A minibinder for the mitochondrial ATP synthase delta' subunit

The surface that the binder covers runs from a largely nonpolar sheet, across loops bearing proline, tyrosine and charged side chains, to a neighboring group of helices. It belongs to the delta' subunit of mitochondrial ATP synthase from flowering plants (Mesangiospermae).

Target sequence: MKPRPPTPSSIPSKLTVNFVLPYQSEISNKEVQIPVDMVIIPATTGQMGVLPGHVATIAELKPGLLSVHEGNEVNKYFVSSGFAFIHANSFADIVAVEAVPLDRIDSSLVQKGLADFTQKLNSATTDLEKAEAQIGVDVHSALNAALTG

The binder has 93 residues, with three helices and a long loop after the first.

Starting sequence: SREALRNSIVLPMKFPKSIEVGSKGLSEEEKEKIRKEKKEISEEFSKKIDELVEKVDAEEEEGESDAEYAARLHIALAKLLLEFAREQIRKSQ

Computed backbone of the complex, before any changes:
């Protein structure tokens, strides 16, 4: 059994972020562990910054911007829904249904999608149709906000 | 209602809506391949979510609040998503 790490001076200087994504075509379908300074996640409770040594928690993700800070670089991703598993040992698993690098997003298709889902919402007749259309509106509104913010 | 609460949690996971917009620079053939794969994966995950919801609902104790139910469903769904994503990664290797 390994000895317990010493007091706060032994906290790793980097957070290890592991992206776990089910869809192959958008990002590598392999688990990719990346040492970074910080990740900012769009939690349902609000924007949440995760640093090395963060307390263990599970956060539900809402559609929005996920930012990875490494040195002077900030890499931005849009995530639609998912969970962040934050571990006390400076590891975070980001598991998202959809995750797309922000620079691969086509703003004209976002505008089209927002218009299309808004129309579907206005014409929806069943509770299920309304709920599905509302999700589409919420996702495309969040995409638009991420591109303009 | 309990059904409305359940749907607010699970429907976003069943209906990924953004993948088409992240296809900048892809050919129409590549986009069609992505649509087919996404549809197949989404249908498989949706079935697993339905099975999970049945189990979560069957395990409900008398007097469980909506907040307690939502917490149990969130935890179960988070675990399912992680397991499912890892399974899809293994299949592609």
């Amino acid at each position: 059994m390994k000895p317990r790490p010493p007091t706060p001076s032994s906290i790793p200087s980097k957070l290890t972020v592991n992206f776990v994504l089910p869809y192959q075509s958008e990002i590598s379908n392999k688990e990719v562990q990346i040492p970074v300074d910080m990740v900012i996640i769009p939690a349902t409770t609000g924007q949440m910054g995760v640093l090395p040594g963060h307390v263990a928690t599970i956060a539900e993700l809402k559609p929005g911007l996920l930012s990875v800070h490494e040195g002077n670089e900030v890499n931005k991703y849009f995530v639609s829904s998912g969970f962040a598993f934050i571990h006390a040992n400076s590891f975070a698993d980001i598991v998202a249904v959809e995750a797309v690098p922000l620079d691969r997003i086509d703003s004209s298709l976002v505008q089209k999608g927002l218009a299309d889902f808004t129309q579907k919402l206005n014409s929806a007749t069943t509770d299920l149709e309304k709920a599905e259309a509302q999700i589409g509106v919420d996702v495309h509104s969040a995409l638009n906000a991420a591109l303009t913010g | 209602s309990r059904e409305a609460l359940r749907n607010s949690i699970v429907l976003p996971m069943k209906f990924p809506k953004s993948i088409e917009v992240g296809s900048k620079g892809l050919s129409e053939e590549e986009k069609e391949k992505i649509r087919k794969e996404k549809k197949e994966i989404s249908e498989e995950f949706s079935k697993k979510i339905d099975e999970l919801v049945e189990k979560v609902d069957a395990e409900e104790e008398e007097g469980e609040s909506d907040a307690e139910y939502a917490a149990r469903l969130h935890i179960a769904l988070a675990k399912l998503l992680l397991e499912f994503a890892r399974e899809q990664i293994r299949k592609s290797q």

All structures and outcomes described here are computed predictions, and none comes from an experiment. Each round mutates the reference, the best binder so far, and is judged against it.

Round 1 puts aspartate in place of Ile19, a loop residue that grazes target Glu26 and Glu98. Predicted affinity is about the same, and the starting design remains the reference. The aspartate only brushes Glu98, perhaps too lightly for the like charges to matter.

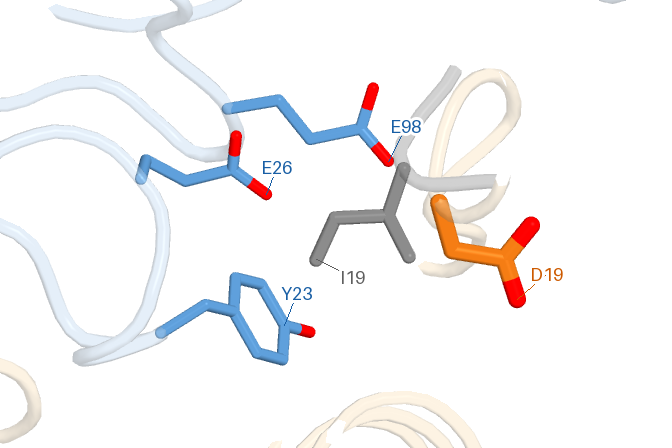
Aspartate (orange) in place of Ile19 (gray), with target Tyr23, Glu26 and Glu98 (blue). Only one of the repeated predictions is pictured each time, with dashes for its possible hydrogen bonds; the description keeps to bonds found in a majority of the models.

Round 2 tries leucine in place of Gln93, the binder's last residue, which just reaches target Lys30. No real change in affinity is expected, and the mutation is dropped. Leucine finds no lasting contact, as is plausible at a mobile chain end.

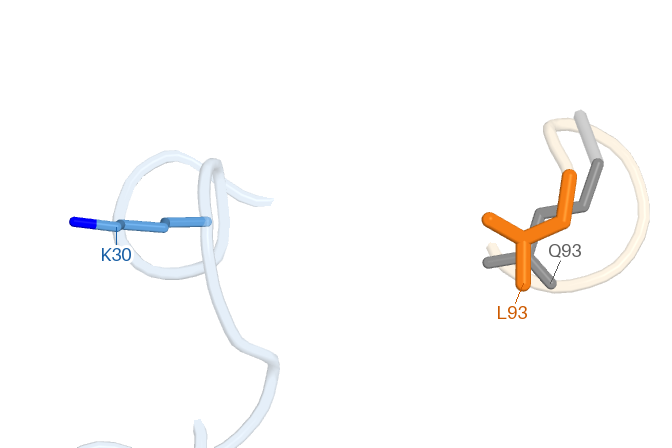
Leucine in place of Gln93, with target Lys30.

Round 3 combines histidine in place of Ser23, which skims target Arg104 and Leu109 from the loop, with leucine in place of Ala78, which rests on target Phe83 and Phe85 from the third helix. The pair is expected to reduce affinity and is discarded. His23 makes a backbone hydrogen bond with Arg104, but binder residues 78 and 82 both lose Phe85. Leucine may crowd the sheet, although neither mutation is tested alone.

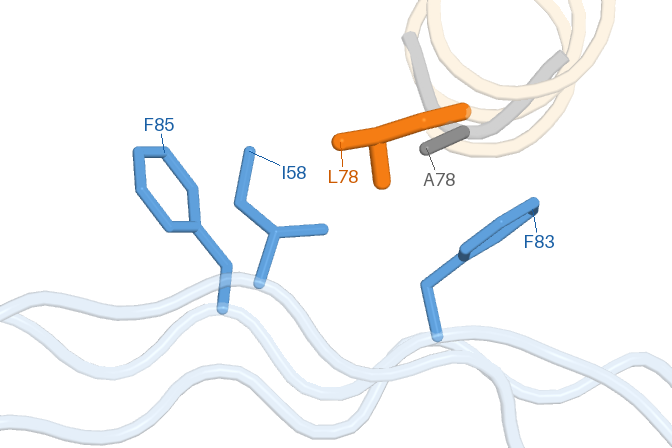
Leucine in place of Ala78, with target Ile58, Phe83 and Phe85.

Round 4 places isoleucine in place of Val21, a loop residue that touches target Leu109, Val110 and Leu143 and pairs its backbone with Asp106. Expected affinity hardly moves, so valine stays. Isoleucine lies against target Phe78 and Leu143, while binder Lys17 and Ser18 lose backbone hydrogen bonds to target Glu98. The loop seems to have alternative arrangements of similar worth.

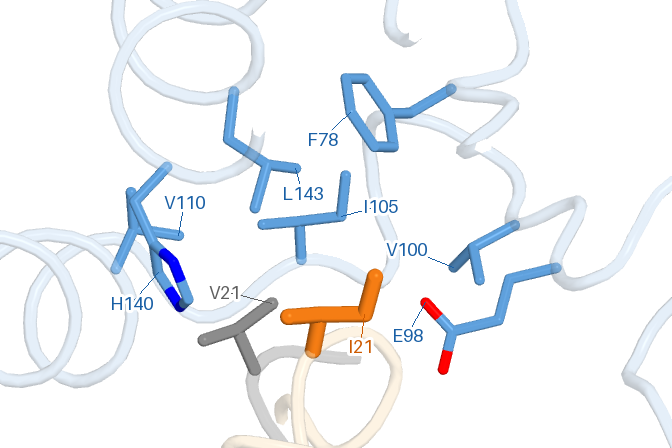
Isoleucine in place of Val21, with target Phe78, Val110 and Leu143.

Round 5 introduces arginine in place of Phe15, which lies against target Glu132 near the start of the loop. This is expected to reduce affinity sharply, and phenylalanine is retained. The complex cannot be modelled reliably, so no contacts explain the loss. A nearby glutamate is evidently no guarantee that a positive charge can replace an aromatic ring.

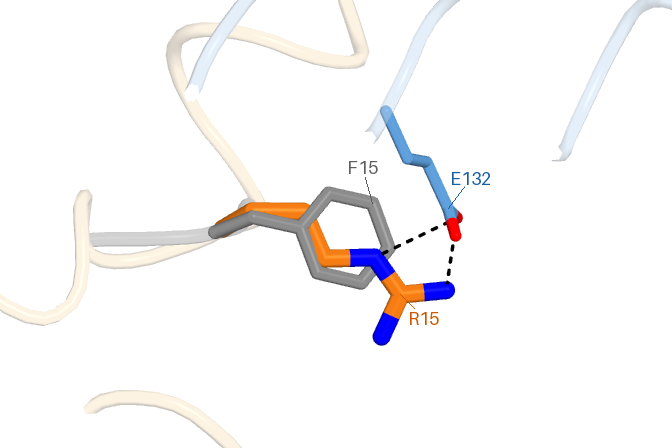
Arginine in place of Phe15, with target Glu132.

Round 6 has glutamate in place of Gly22, a loop residue in glancing contact with target Glu26, Val100, Arg104 and Ile105. Computed affinity is essentially level, and the reference stands. Glutamate leans on Val100 while binder Val21 trades target Leu143 for Ile105, apparently an even exchange.

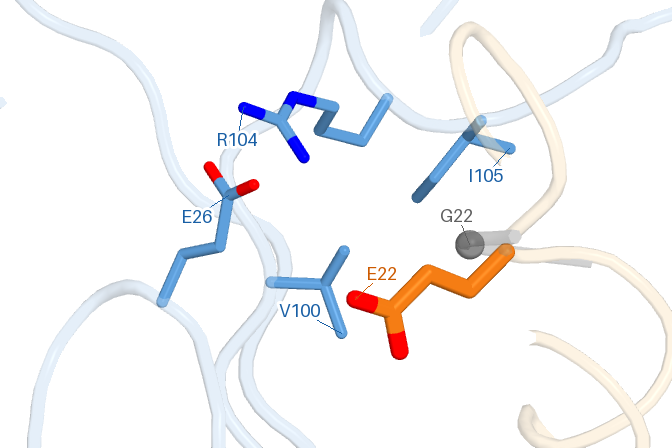
Glutamate in place of Gly22, with target Glu26, Val100, Arg104 and Ile105.

Round 7 puts tryptophan in place of both Ser23, at the fringe of target Arg104 and Leu109, and Phe84, which meets target Pro22 from the third helix. Affinity is expected to stay much the same, and neither is kept. Trp23 only grazes Arg104, and Trp84 adds target Leu21. Binder Leu82 loses target Val20 and Val95, which may offset the gains.

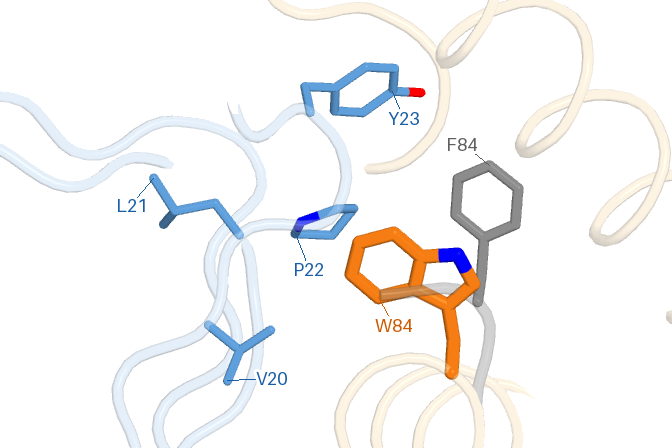
Tryptophan in place of Phe84, with target Val20, Leu21, Pro22 and Tyr23.

Round 8 tests phenylalanine in place of Ala85, a third-helix residue facing target Val20 and Pro22. The prediction is for similar affinity, and alanine remains. The ring also reaches target Val95, Ala96 and Val97, but binder Phe84 leaves Pro22. There seems to be room for bulk here, without a net reward.

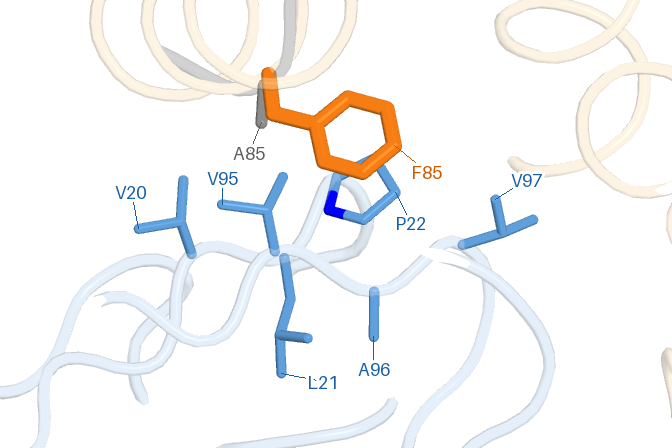
Phenylalanine in place of Ala85, with target Val20, Pro22, Val95 and Val97.

Round 9 brings tryptophan in place of Pro16, which touches target Tyr23 and Glu98 from the loop. The mutation is expected to enhance affinity, and this design becomes the reference. Trp16 lies against target Pro22, Val97 and Glu98, while Tyr23 gains contact with binder Ile34 and a hydrogen bond with binder Glu37. The broad indole probably shields a nonpolar patch that proline cannot reach.

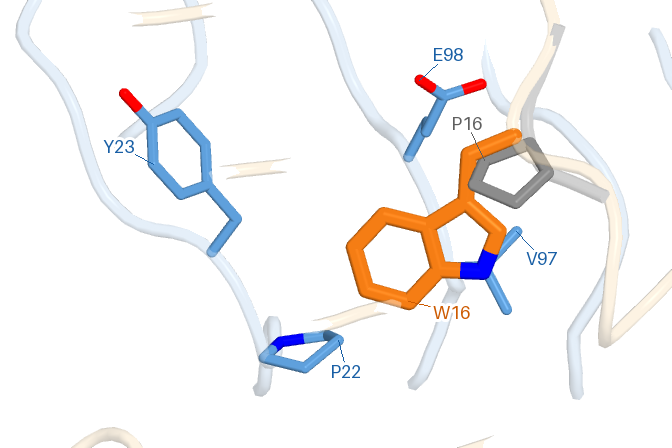
Tryptophan in place of Pro16, with target Pro22, Tyr23, Val97 and Glu98.

Round 10 pairs phenylalanine in place of Leu11, a first-helix residue on target Leu128, with leucine in place of Phe84, on target Pro22. Together they are expected to reduce affinity greatly and are set aside. Phe11 adds target Glu132 and Leu84 adds target Tyr23, but binder Trp16 loses Pro22 and binder Glu37 loses its hydrogen bond to Tyr23. Either mutation might be unsettling the arrangement formed in the previous round.

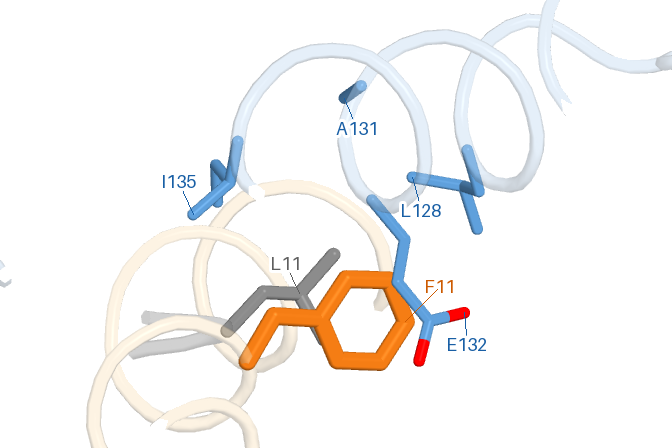
Phenylalanine in place of Leu11, with target Leu128, Ala131, Glu132 and Ile135.

Round 11 tries leucine in place of Gly22, which now skirts target Val100, Arg104 and Ile105. Leucine is expected to enhance affinity and joins Trp16 in the reference. It settles on Val100 and Arg104, and binder Lys38 gains a salt bridge with target Glu26. Since glutamate also reaches Val100 without benefit, albeit in an earlier design, nonpolar character may count for more than size.

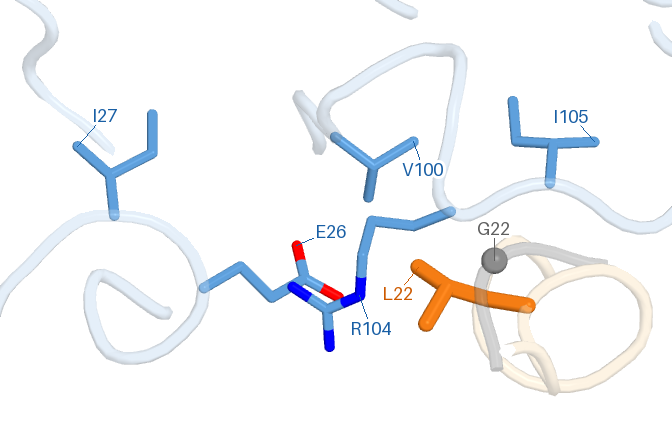
Leucine in place of Gly22, with target Val100, Arg104 and Ile105.

Round 12 has phenylalanine in place of Trp16, which covers target Pro22, Val97 and Glu98, and glycine in place of Ser18, whose backbone and side chain hydrogen-bond to Glu98. The combination is expected to reduce affinity, so the reference holds. Phe16 touches target Tyr23 and Val97, and Gly18 has no stable partner. The smaller ring, the lost bonds and a more flexible loop could each contribute.

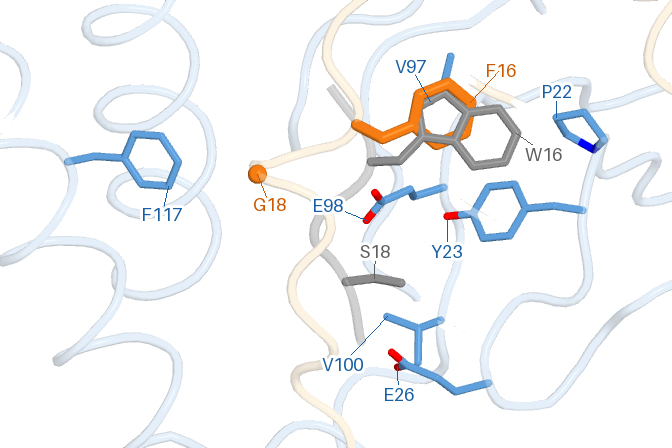
Phenylalanine in place of Trp16 and glycine in place of Ser18, with target Pro22, Tyr23, Val97 and Glu98.

Round 13 puts isoleucine in place of Lys38, a second-helix residue that touches target Tyr23 and forms salt bridges with Glu26 and Glu98, and asparagine in place of Ile89, which meets target Val20 and Gln24 from the third helix. Little difference in affinity is predicted, and both are dropped. Ile38 keeps Tyr23, and Asn89 hydrogen-bonds to Gln24. The lost salt bridges may be worth little, or may be compensated.

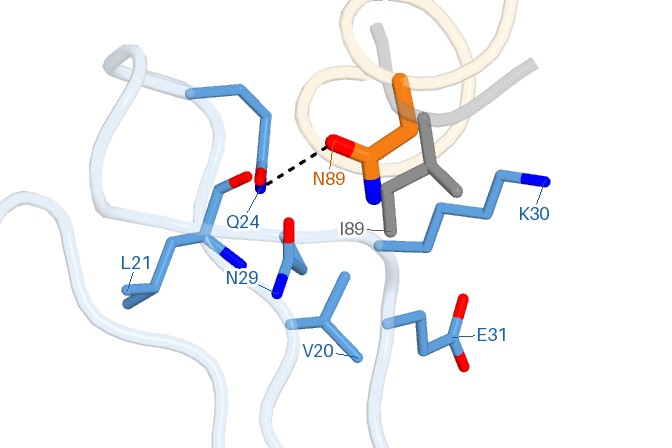
Asparagine in place of Ile89, with target Val20, Gln24 and Glu31.

Round 14 combines tryptophan in place of Ser23, now brushing target Arg104 and Asp106, with valine in place of Leu77, a third-helix contact of target Phe83. Modelled affinity is about unchanged, and the reference stays. Trp23 rests on target Val100 and Arg104, and valine still reaches Phe83. Binder Phe15 swaps partners on the target helices, so gains and losses may cancel.

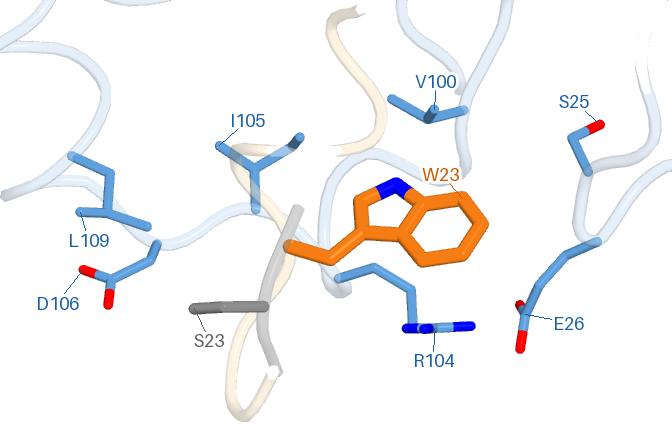
Tryptophan in place of Ser23, with target Val100, Arg104 and Asp106.

Round 15 introduces tyrosine in place of Met13, which touches target Ser81 and Val97 from the first helix, and threonine in place of Ile19, which now lacks a lasting contact. These mutations are expected to enhance affinity, and both enter the reference. Tyr13 lies along target Ser81, Gly82 and Phe83, hydrogen-bonding to Glu60 and the Gly82 backbone. Thr19 meets target Phe78 and Leu143 and bonds to Glu98 through backbone and side chain. Each offers a hydroxyl beside nonpolar surface, which probably suits these mixed sites, but their contributions cannot be separated.

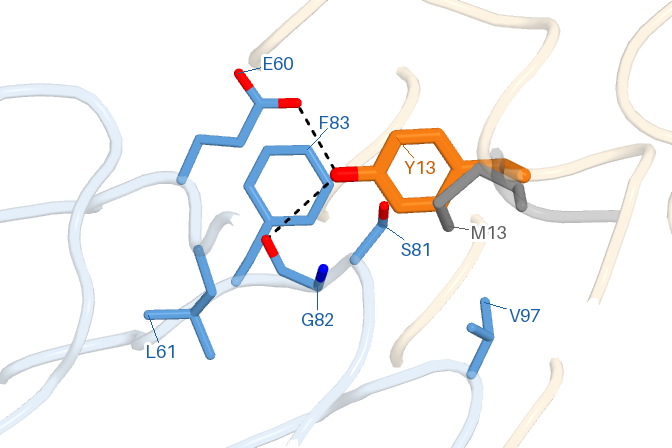
Tyrosine in place of Met13, with target Glu60, Ser81, Gly82 and Phe83.

Round 16 tests alanine in place of Leu81, which sits on target Val95 from the third helix. The change is expected to reduce affinity by a wide margin, and leucine stays. Alanine touches target Phe83 instead, while binder Thr19 loses its bonds to target Glu98 and binder Lys17 its salt bridge with target Glu132. Leucine likely fills space over the sheet and helps seat the whole binder.

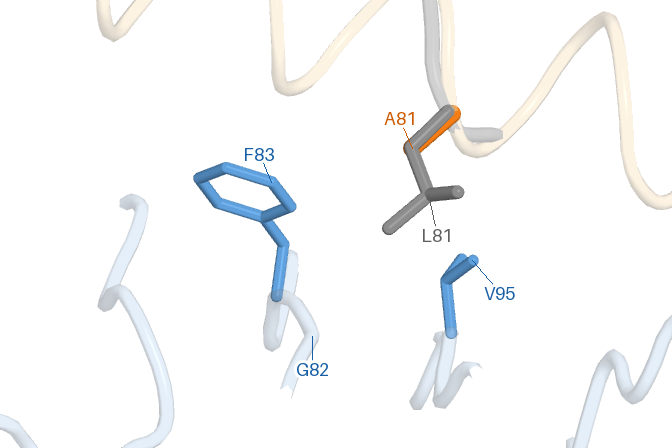
Alanine in place of Leu81, with target Gly82, Phe83 and Val95.

Round 17 brings arginine in place of His74, a third-helix residue that hydrogen-bonds to target Glu60 and touches Phe83. Affinity is expected to be comparable, and histidine is kept. Arginine forms a salt bridge with Glu60 but leaves Phe83, suggesting that either polar partner serves.

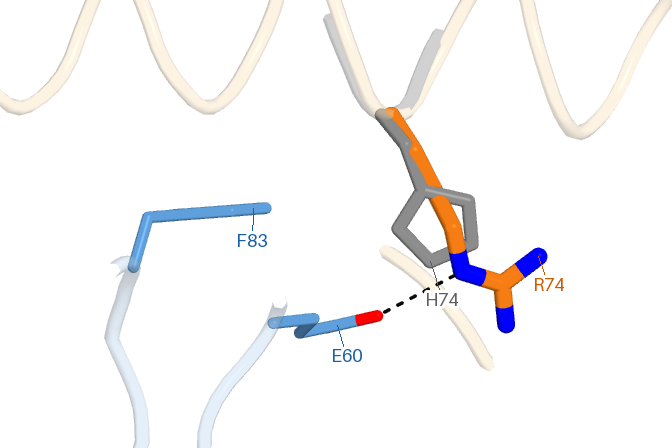
Arginine in place of His74, with target Glu60 and Phe83.

Round 18 tries, on its own, phenylalanine in place of Trp16, which now rests on target Pro22 and Val97. It is expected to reduce affinity and is not adopted. Phe16 keeps both contacts and adds target Tyr23, but binder Lys17 loses target Gly136 and Val139, and binder Thr19 loses its backbone bond to target Glu98. The larger indole may hold the adjoining loop in a better position.

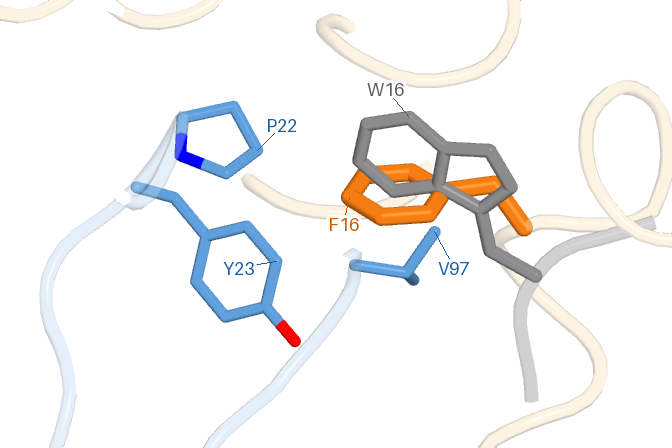
Phenylalanine in place of Trp16, with target Pro22, Tyr23 and Val97.

The best design is the reference from round 15, carrying Tyr13, Trp16, Thr19 and Leu22. Together these mutations are expected to enhance affinity greatly over the start, and the interface is predicted with confidence.

Final sequence: SREALRNSIVLPYKFWKSTEVLSKGLSEEEKEKIRKEKKEISEEFSKKIDELVEKVDAEEEEGESDAEYAARLHIALAKLLLEFAREQIRKSQ

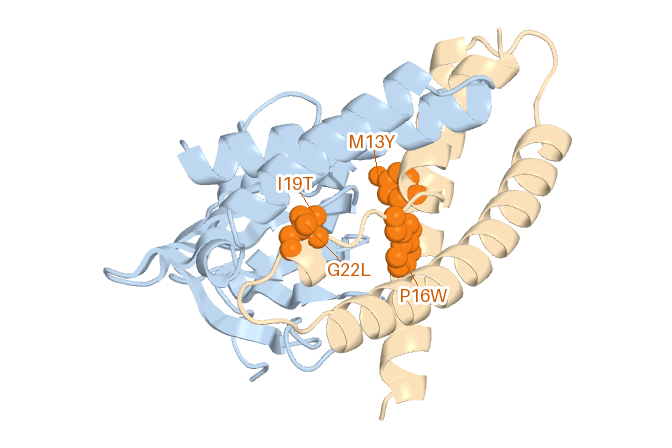
The final complex, with the target pale blue, the binder pale orange and side chains that differ from the start as orange spheres.

The predictions favor a binder whose third helix lays a nonpolar face on target Val20, Pro22, Phe83, Phe85 and Val95, with leucine at binder position 81, probably a small residue at 78, and a polar partner for target Glu60 at 74. In the binder's loop they favor phenylalanine at 15 against the target helices, tryptophan at 16 over target Pro22 and Val97, and leucine at 22, which ends up beside target Asp106 and Leu109. Tyrosine at 13 and threonine at 19 are favored as a pair, bonding to target Glu60 and Glu98.

The predictions argue against arginine at binder position 15, a smaller ring at 16 and alanine at 81, and against pairing Phe11 with Leu84 or His23 with Leu78. Extra bulk at 85 or a nonpolar chain end brings no expected gain in affinity.